The binder, a nanobody, covers a surface of strands, loops and a short stretch of helix on an (S)-ureidoglycine aminohydrolase cupin domain-containing protein from Archangiaceae.

The target, possibly a single domain of that protein: MTSSNAVRARRMNVCSPGTSQDLSQLVSLGRPENLGGKTLGGRPEIFTRVDFRAGPMTAGLFVATQGRVEVTFPFTEHATILEGEVTLTDETGQTHTYRPGDSYFIQQGQVVIWEVHGERVIKSFFNIAEGFTG

The starting nanobody: EVQLVESGGGTVQPGGSLRLSCEVSGTISNIYYMGWDRQAPGKQRELVATIYAGGGTQYADSVKGRFAISRDKDKNTVYLEMNNLKPEDTAVYYCDVFAKTRSRPTGVYSWGQGTQVTVSS

Structure prediction before any mutation:
């Protein structure tokens, strides 16, 4: 270890520890239709806090309020539920209910029905838009 | 197919201003978001500003209060007004878009060739 090597050190792209429940920086995305969703029931609204974006990669928090939405996923996403409860149903009819601590993986183009129970669901996500061009 | 054309880059002194423009064209049916990234030599590409379909905006902490993103919905054009520029803002600035297209109906992320911004004393 040398003290002079700090100039070449790379910093982690971090979400500061303890901030996973800090919703003060949420940005409204409006209605699910703005991200390609189709509302099937209720009046859900969606929000995000993007903590990191580099090209096609995005990571952060996502909040959806109560409702039922058909989503053709515009990106491939891994996510973990932090708060609330959501039932996901895929094109085959496979259905699971996700609660805090549960994770899912959905590939770009998969159609999923998102049914948010209670007031809202909060997830921590990473996603990538496949087939990017530049 | 999506095409992005950036313009408005150049060389300015510290404290100066520039306005970047990006015209987005192609068979686009729905835009999820538009924005600007930047990359300085030897550094990671970083988010600068995003404008979402619903009108919300987000900025990197390093540019808040100095940069403003806006969109002309009629032309699918996004702008970045950059004020009080600093040497640390020197980078290639890339316009990007995440949108549905005819050939990519689930969505595609695309970016342009970039425009150079140089802030030198």
């Amino acid at each position: 270890m040398t003290s002079s090597n700090a100039v070449r050190a790379r910093r982690m792209n971090v979400c500061s520890p303890g901030t996973s429940q800090d919703l003060s920086q949420l940005v409204s995305l409006g209605r699910p239709e703005n991200l390609g969703g189709k509302t099937l029931g209720g009046r859900p609204e969606i929000f995000t806090r993007v903590d990191f974006r580099a090209g096609p990669m995005t990571a952060g928090l996502f909040v959806a309020t109560q409702g039922r939405v058909e989503v053709t996923f515009p990106f491939t996403e891994h996510a973990t539920i932090l708060e609330g409860e959501v039932t996901l149903t895929d094109e085959t009819g496979q259905t699971h209910t996700y609660r805090p601590g549960d994770s899912y993986f959905i590939q770009q183009g998969q159609v999923v029905i998102w049914e948010v129970h209670g007031e809202r669901v909060i997830k921590s996500f990473f996603n990538i838009a496949e087939g990017f061009t530049g | 197919e999506v095409q992005l054309v950036e313009s408005g880059g150049g060389t300015v002194q510290p404290g100066g201003s520039l306005r970047l423009s990006c015209e987005v064209s192609g068979t686009i049916s729905n835009i999820y978001y538009m924005g600007w990234d930047r990359q300085a030599p030897g550094k990671q590409r970083e988010l600068v500003a995003t404008i979402y379909a619903g009108g919300g905006t987000q900025y990197a902490d390093s540019v808040k209060g100095r940069f403003a993103i806006s969109r002309d919905k009629d032309k699918n054009t996004v702008y970045l007004e950059m004020n009080n520029l600093k040497p640390e803002d020197t980078a290639v600035y890339y316009c990007d878009v995440f949108a549905k297209t005819r050939s990519r109906p689930t969505g595609v992320y695309s970016w342009g060739q970039g425009t150079q911004v140089t802030v030198s004393s």

Numbering runs sequentially along each chain, without an antibody scheme. Every structure is modelled, and every binding effect is predicted from those models rather than measured. Each mutant is compared with the reference, the best design so far.

## Mutant 1

Q: What does T50H do in the binder's CDR2?

A: Computed binding goes up. Histidine hydrogen-bonds to target Arg53, as threonine does, and also rests against it, which may explain the gain. The binder's framework adds hydrogen bonds to the backbone of target Arg53 and Gly55, although some other contacts disappear. T50H enters the reference.

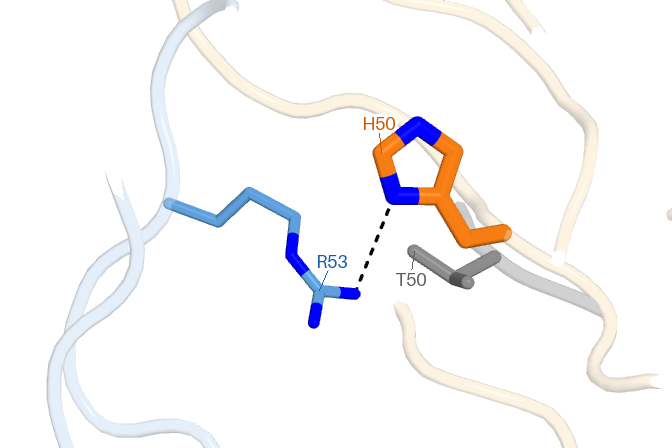
T50H beside target Arg53, with the old side chain gray, the new one orange and target residues blue. These views use one predicted model apiece and draw its polar contacts as dashes; the discussion ignores those that don't recur across predictions.

## Mutant 2

Q: How does Y32L, in CDR1, fare?

A: It ranks lower. Both side chains touch target Leu35 and Pro74, so the contacts leave the loss unexplained, though a broad ring may fit better.

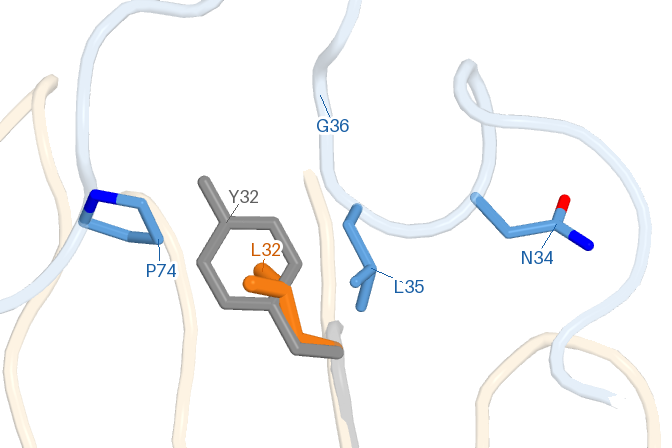
Y32L near target Leu35 and Pro74.

## Mutant 3

Q: What follows from Y52D in CDR2 plus Y109L in CDR3?

A: Computed binding drops sharply, and the nanobody cannot be placed reliably. In the reference, Tyr52 lies against target Val27 and Leu29 and hydrogen-bonds to Arg53, while binder Tyr109 covers target Gly55 and Pro56. Losing either ring could be responsible.

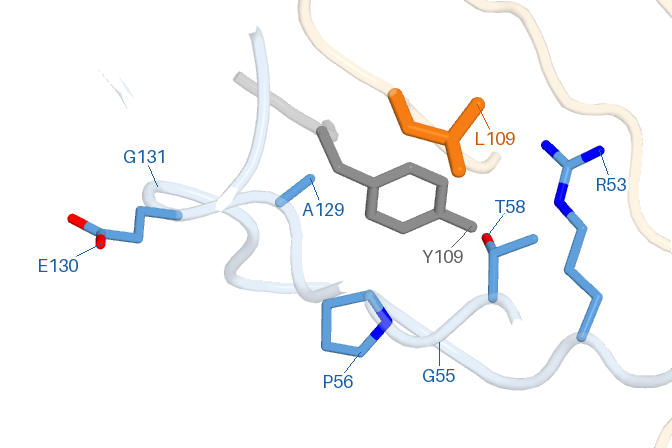
Y109L near target Gly55, Pro56 and Glu130.

## Mutant 4

Q: And Y109P on its own?

A: It is predicted to bind much more weakly. Proline touches target Pro56 and Ala129 but loses tyrosine's main-chain hydrogen bonds with Glu130 and Phe132. Lacking an amide hydrogen, it probably disrupts that backbone pairing.

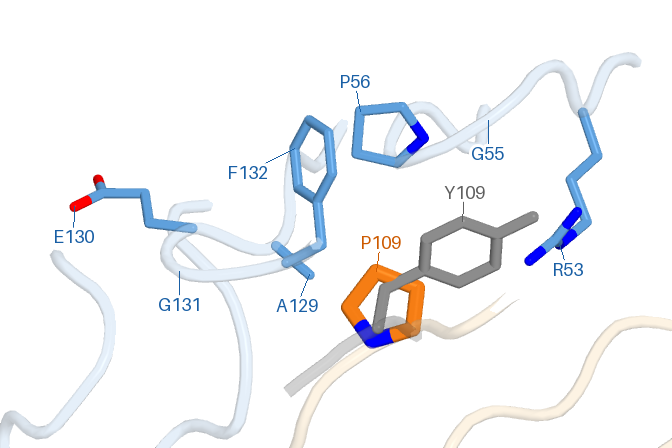
Y109P with target Pro56, Ala129, Glu130 and Phe132.

## Mutant 5

Q: What happens when G107S adds a side chain in CDR3?

A: The change is predicted to be neutral and is not kept. Serine preserves the backbone hydrogen bond to target Gln108 and reaches Pro74, but binder Tyr32 loses its own contact with that proline. Such gains and losses may cancel.

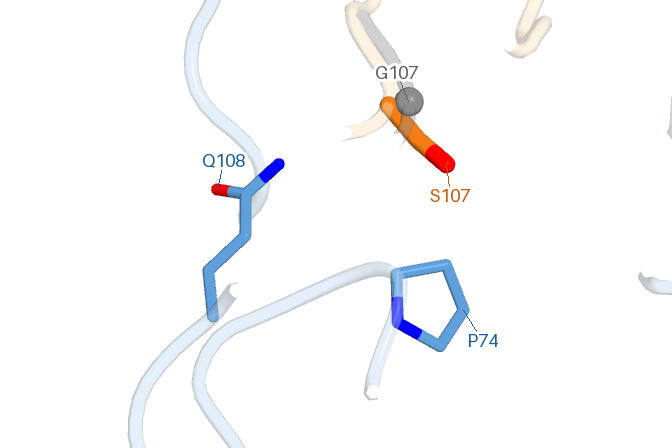
G107S beside target Pro74 and Gln108.

## Mutant 6

Q: How do the CDR3 neighbours V108H and Y109N rank together?

A: Far lower. Binder position 108 trades target Phe132 for Gly131, and binder Asn109 only grazes target Pro56 and Ala129, without the backbone pairing. Lost nonpolar contact at either position could contribute.

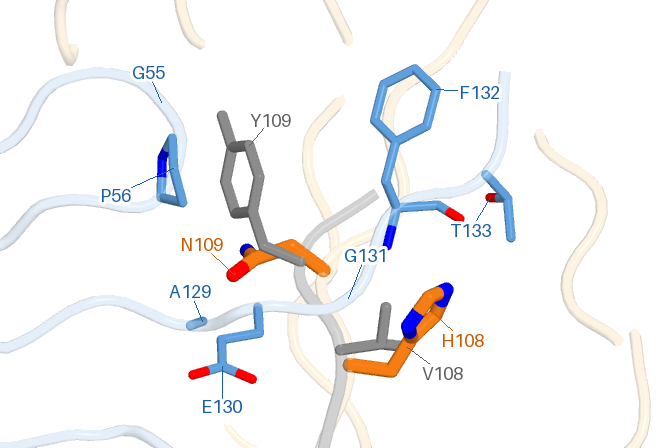
V108H and Y109N near target Pro56, Gly131 and Phe132.

## Mutant 7

Q: What comes of G56N with T57S in CDR2?

A: The pair is predicted to strengthen binding. Where glycine merely brushes the target, asparagine hydrogen-bonds to the backbone of its strand residue Ser28. Binder position 57 hardly meets target Val27 before or after. The new bond is a plausible cause, but neither change is tested alone. Both are carried forward.

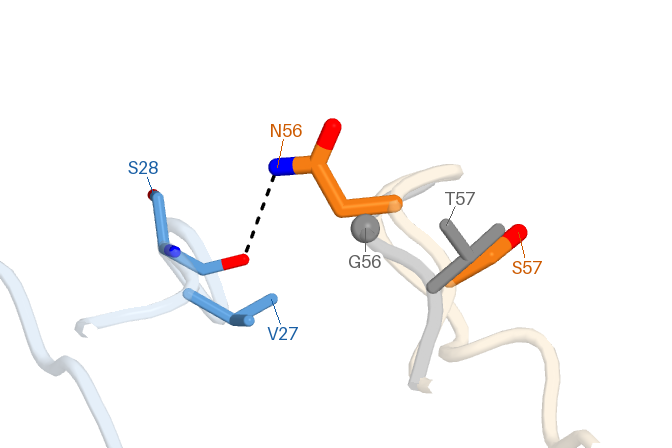
G56N and T57S beside target Val27 and Ser28.

## Mutant 8

Q: What about adding charges with Y52R in CDR2 and S110D in CDR3?

A: This is predicted to be strongly deleterious, and no dependable binding mode emerges. Binder Ser110 only skims target Phe132, whereas binder Tyr52 covers target Val27 and Leu29. Arginine may suit that greasy patch and the nearby target Arg53 poorly, but the changes cannot be separated.

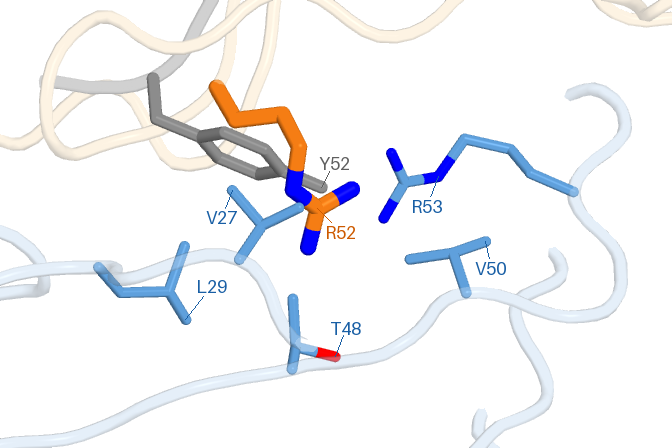
Y52R among target Val27, Leu29 and Arg53.

## Mutant 9

Q: Which way does Y33D, in CDR1, move computed binding?

A: Down. Tyrosine leans on target Arg53, and aspartate forms a salt bridge with it instead. However, binder His50 and Tyr52 lose their hydrogen bonds to that arginine, so the charge pair seems to cost more than it supplies.

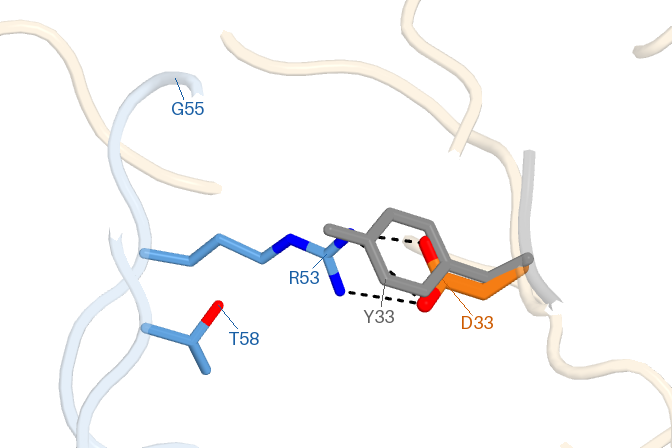
Y33D beside target Arg53.

## Mutant 10

Q: What is the effect of S57D in CDR2 with K100L in CDR3?

A: The mutant ranks much lower. Binder position 57 loses its faint contact with target Val27, and position 100 remains at the fringe of target Gly36. These small shifts do not explain so large a drop.

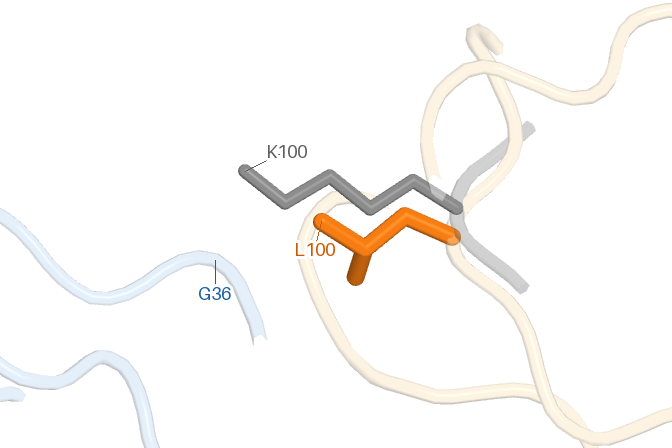
K100L near target Gly36.

## Mutant 11

Q: How does a smaller ring, Y52H, compare?

A: It is predicted to weaken binding. Histidine keeps contact with target Leu29 but gives up Val27 and the hydrogen bond to Arg53. It is probably too short to span the patch.

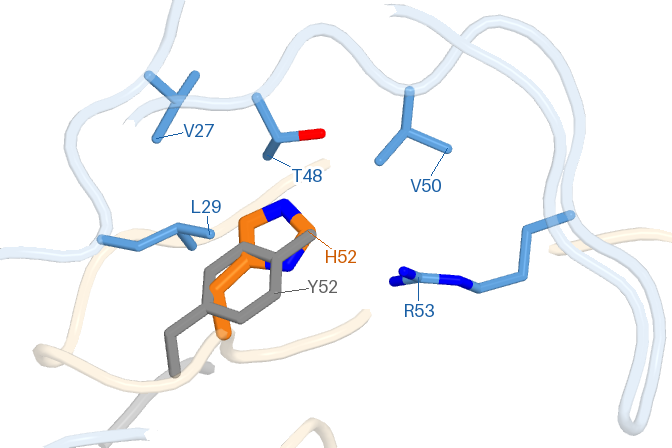
Y52H with target Val27, Leu29 and Arg53.

## Mutant 12

Q: What does Y33T do?

A: Computed binding falls steeply. With no trustworthy model of the complex, threonine's contacts are unknown. Taken with Y33D, the result suggests that tyrosine's ring against target Arg53 matters.

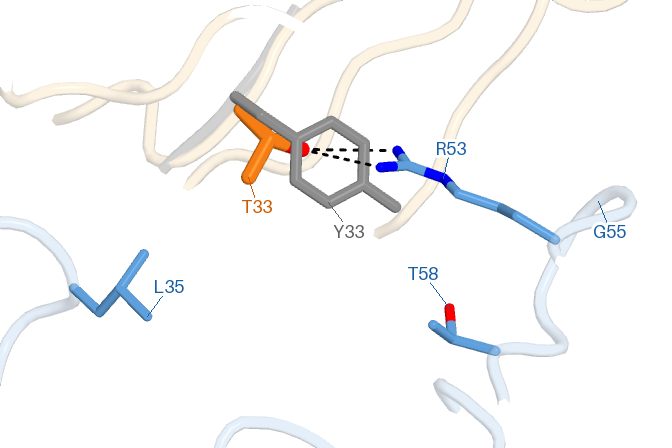
Y33T near target Leu35 and Arg53.

## Mutant 13

Q: What if Y32R is combined with G107S?

A: Much weaker binding is predicted. Arginine retains contact with target Leu35 and Pro74 and adds a hydrogen bond to the Leu35 backbone, while serine keeps the bond to target Gln108. G107S alone is neutral on an earlier reference, so suspicion falls on placing a charge against nonpolar residues, though the combination could also matter.

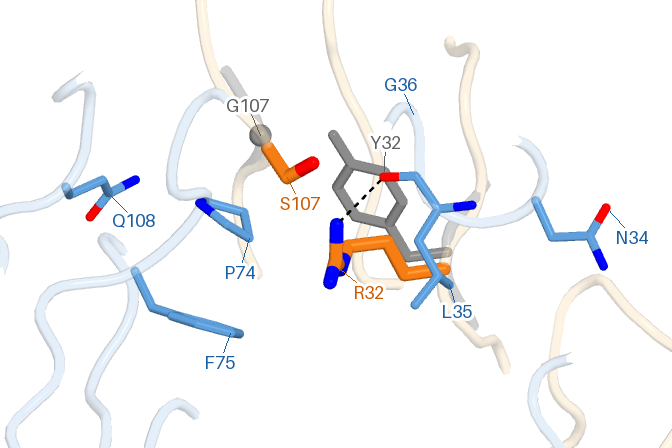
Y32R and G107S with target Leu35, Pro74 and Gln108.

## Mutant 14

Q: How does a larger aromatic, F98W, fare in CDR3?

A: It ranks far lower. Like phenylalanine, tryptophan sits against target Pro74, Phe75 and Ala129, and it adds a hydrogen bond to the Pro74 backbone. Yet binder Arg104 loses its salt bridge with target Glu130 and its contact with Phe132. The extra bulk may displace the loop.

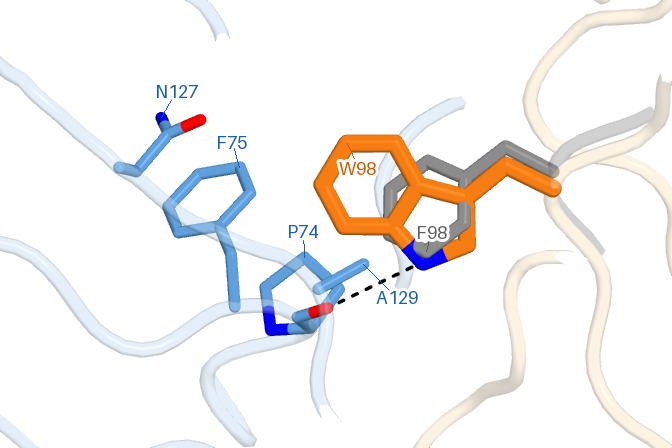
F98W among target Pro74, Phe75 and Ala129.

## Mutant 15

Q: What results from Y33P together with Y52S?

A: Computed binding goes down a long way, and the nanobody's placement becomes uncertain. Both tyrosines that meet target Arg53 are gone, which probably strips away its support, although their shares are unknown.

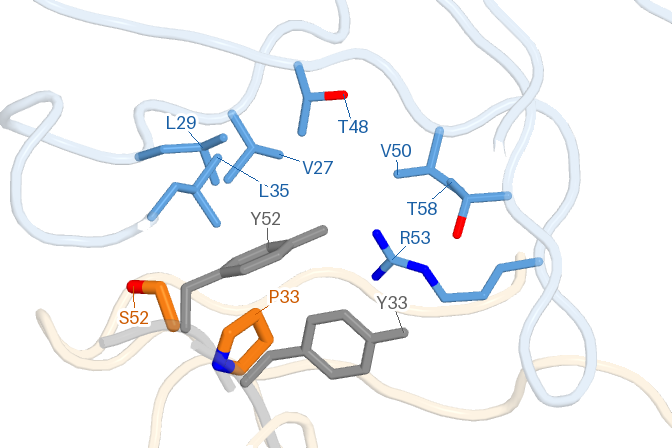
Y33P and Y52S laid onto the reference's pose, near target Val27, Leu29 and Arg53.

## Mutant 16

Q: How does G54N, in CDR2, compare?

A: It is predicted to bind more tightly. Glycine scarcely reaches target Asn34, whereas asparagine hydrogen-bonds to the backbone of target Ser28 and nestles against Leu29. Its short amide appears well suited to the strand's available backbone. G54N joins the reference.

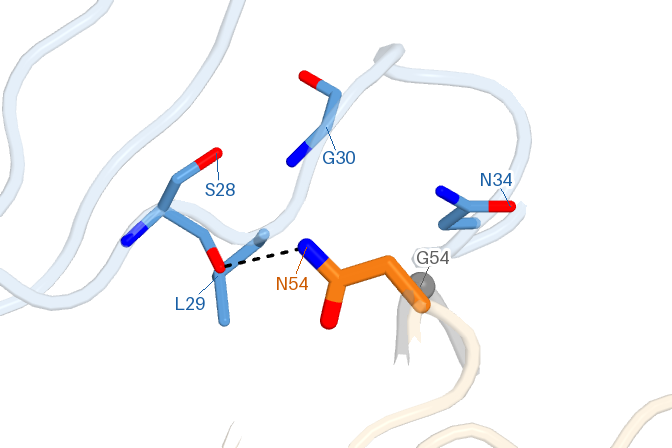
G54N beside target Ser28, Leu29 and Asn34.

## Mutant 17

Q: What do Y52W and N56T do together in CDR2?

A: They are predicted to be deleterious. Threonine preserves asparagine's contacts with target Val27 and Ser28. Tryptophan keeps target Leu29 and reaches Thr48 and Val50, but loses Val27 and the hydrogen bond to Arg53. That echoes Y52H, although N56T may contribute.

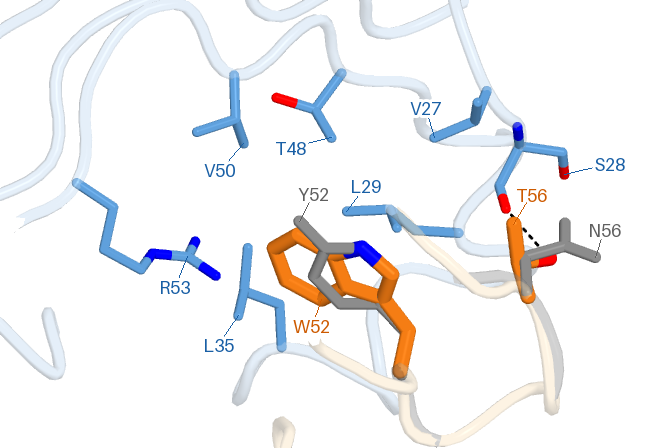
Y52W and N56T near target Val27, Ser28, Leu29 and Arg53.

## What the predictions favor

The best design carries T50H, G54N, G56N and T57S. It ranks far higher than the start, and its interface is modelled with confidence.

Its sequence: EVQLVESGGGTVQPGGSLRLSCEVSGTISNIYYMGWDRQAPGKQRELVAHIYANGNSQYADSVKGRFAISRDKDKNTVYLEMNNLKPEDTAVYYCDVFAKTRSRPTGVYSWGQGTQVTVSS

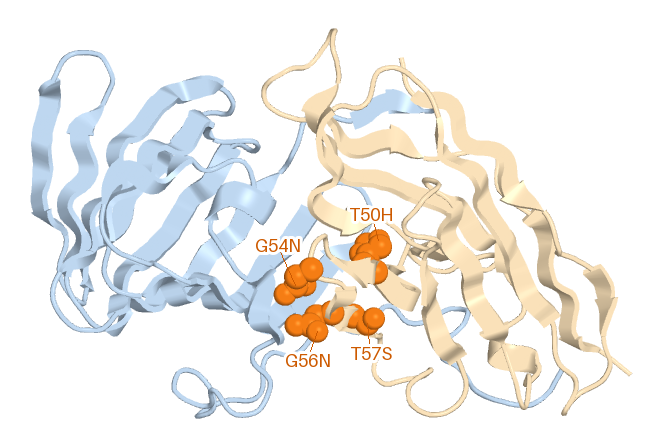
The final complex, with the target pale blue, the binder pale orange and side chains that differ from the start as orange spheres.

Around target Arg53, the predictions favor rings and hydrogen-bonding groups, supplied by binder Tyr33, His50 and Tyr52. The last also covers target Val27 and Leu29. Along the backbone of target Ser28 they favor a short amide at binder position 54, and probably at 56.

The nonpolar patches appear to want aromatics of fitting size: binder Tyr32 on target Leu35 and Pro74, binder Phe98 on target Pro74, Phe75 and Ala129, and binder Tyr109 on target Gly55 and Pro56. The backbones of binder Tyr109 and Trp111 also pair with the target's C-terminal segment.

The predictions argue against replacing those tyrosines, enlarging Phe98 or putting proline into the paired backbone. Every mutant that introduces a charged residue ranks lower, though most carry a second change. A new salt bridge or hydrogen bond looks most useful when the surrounding contacts survive it.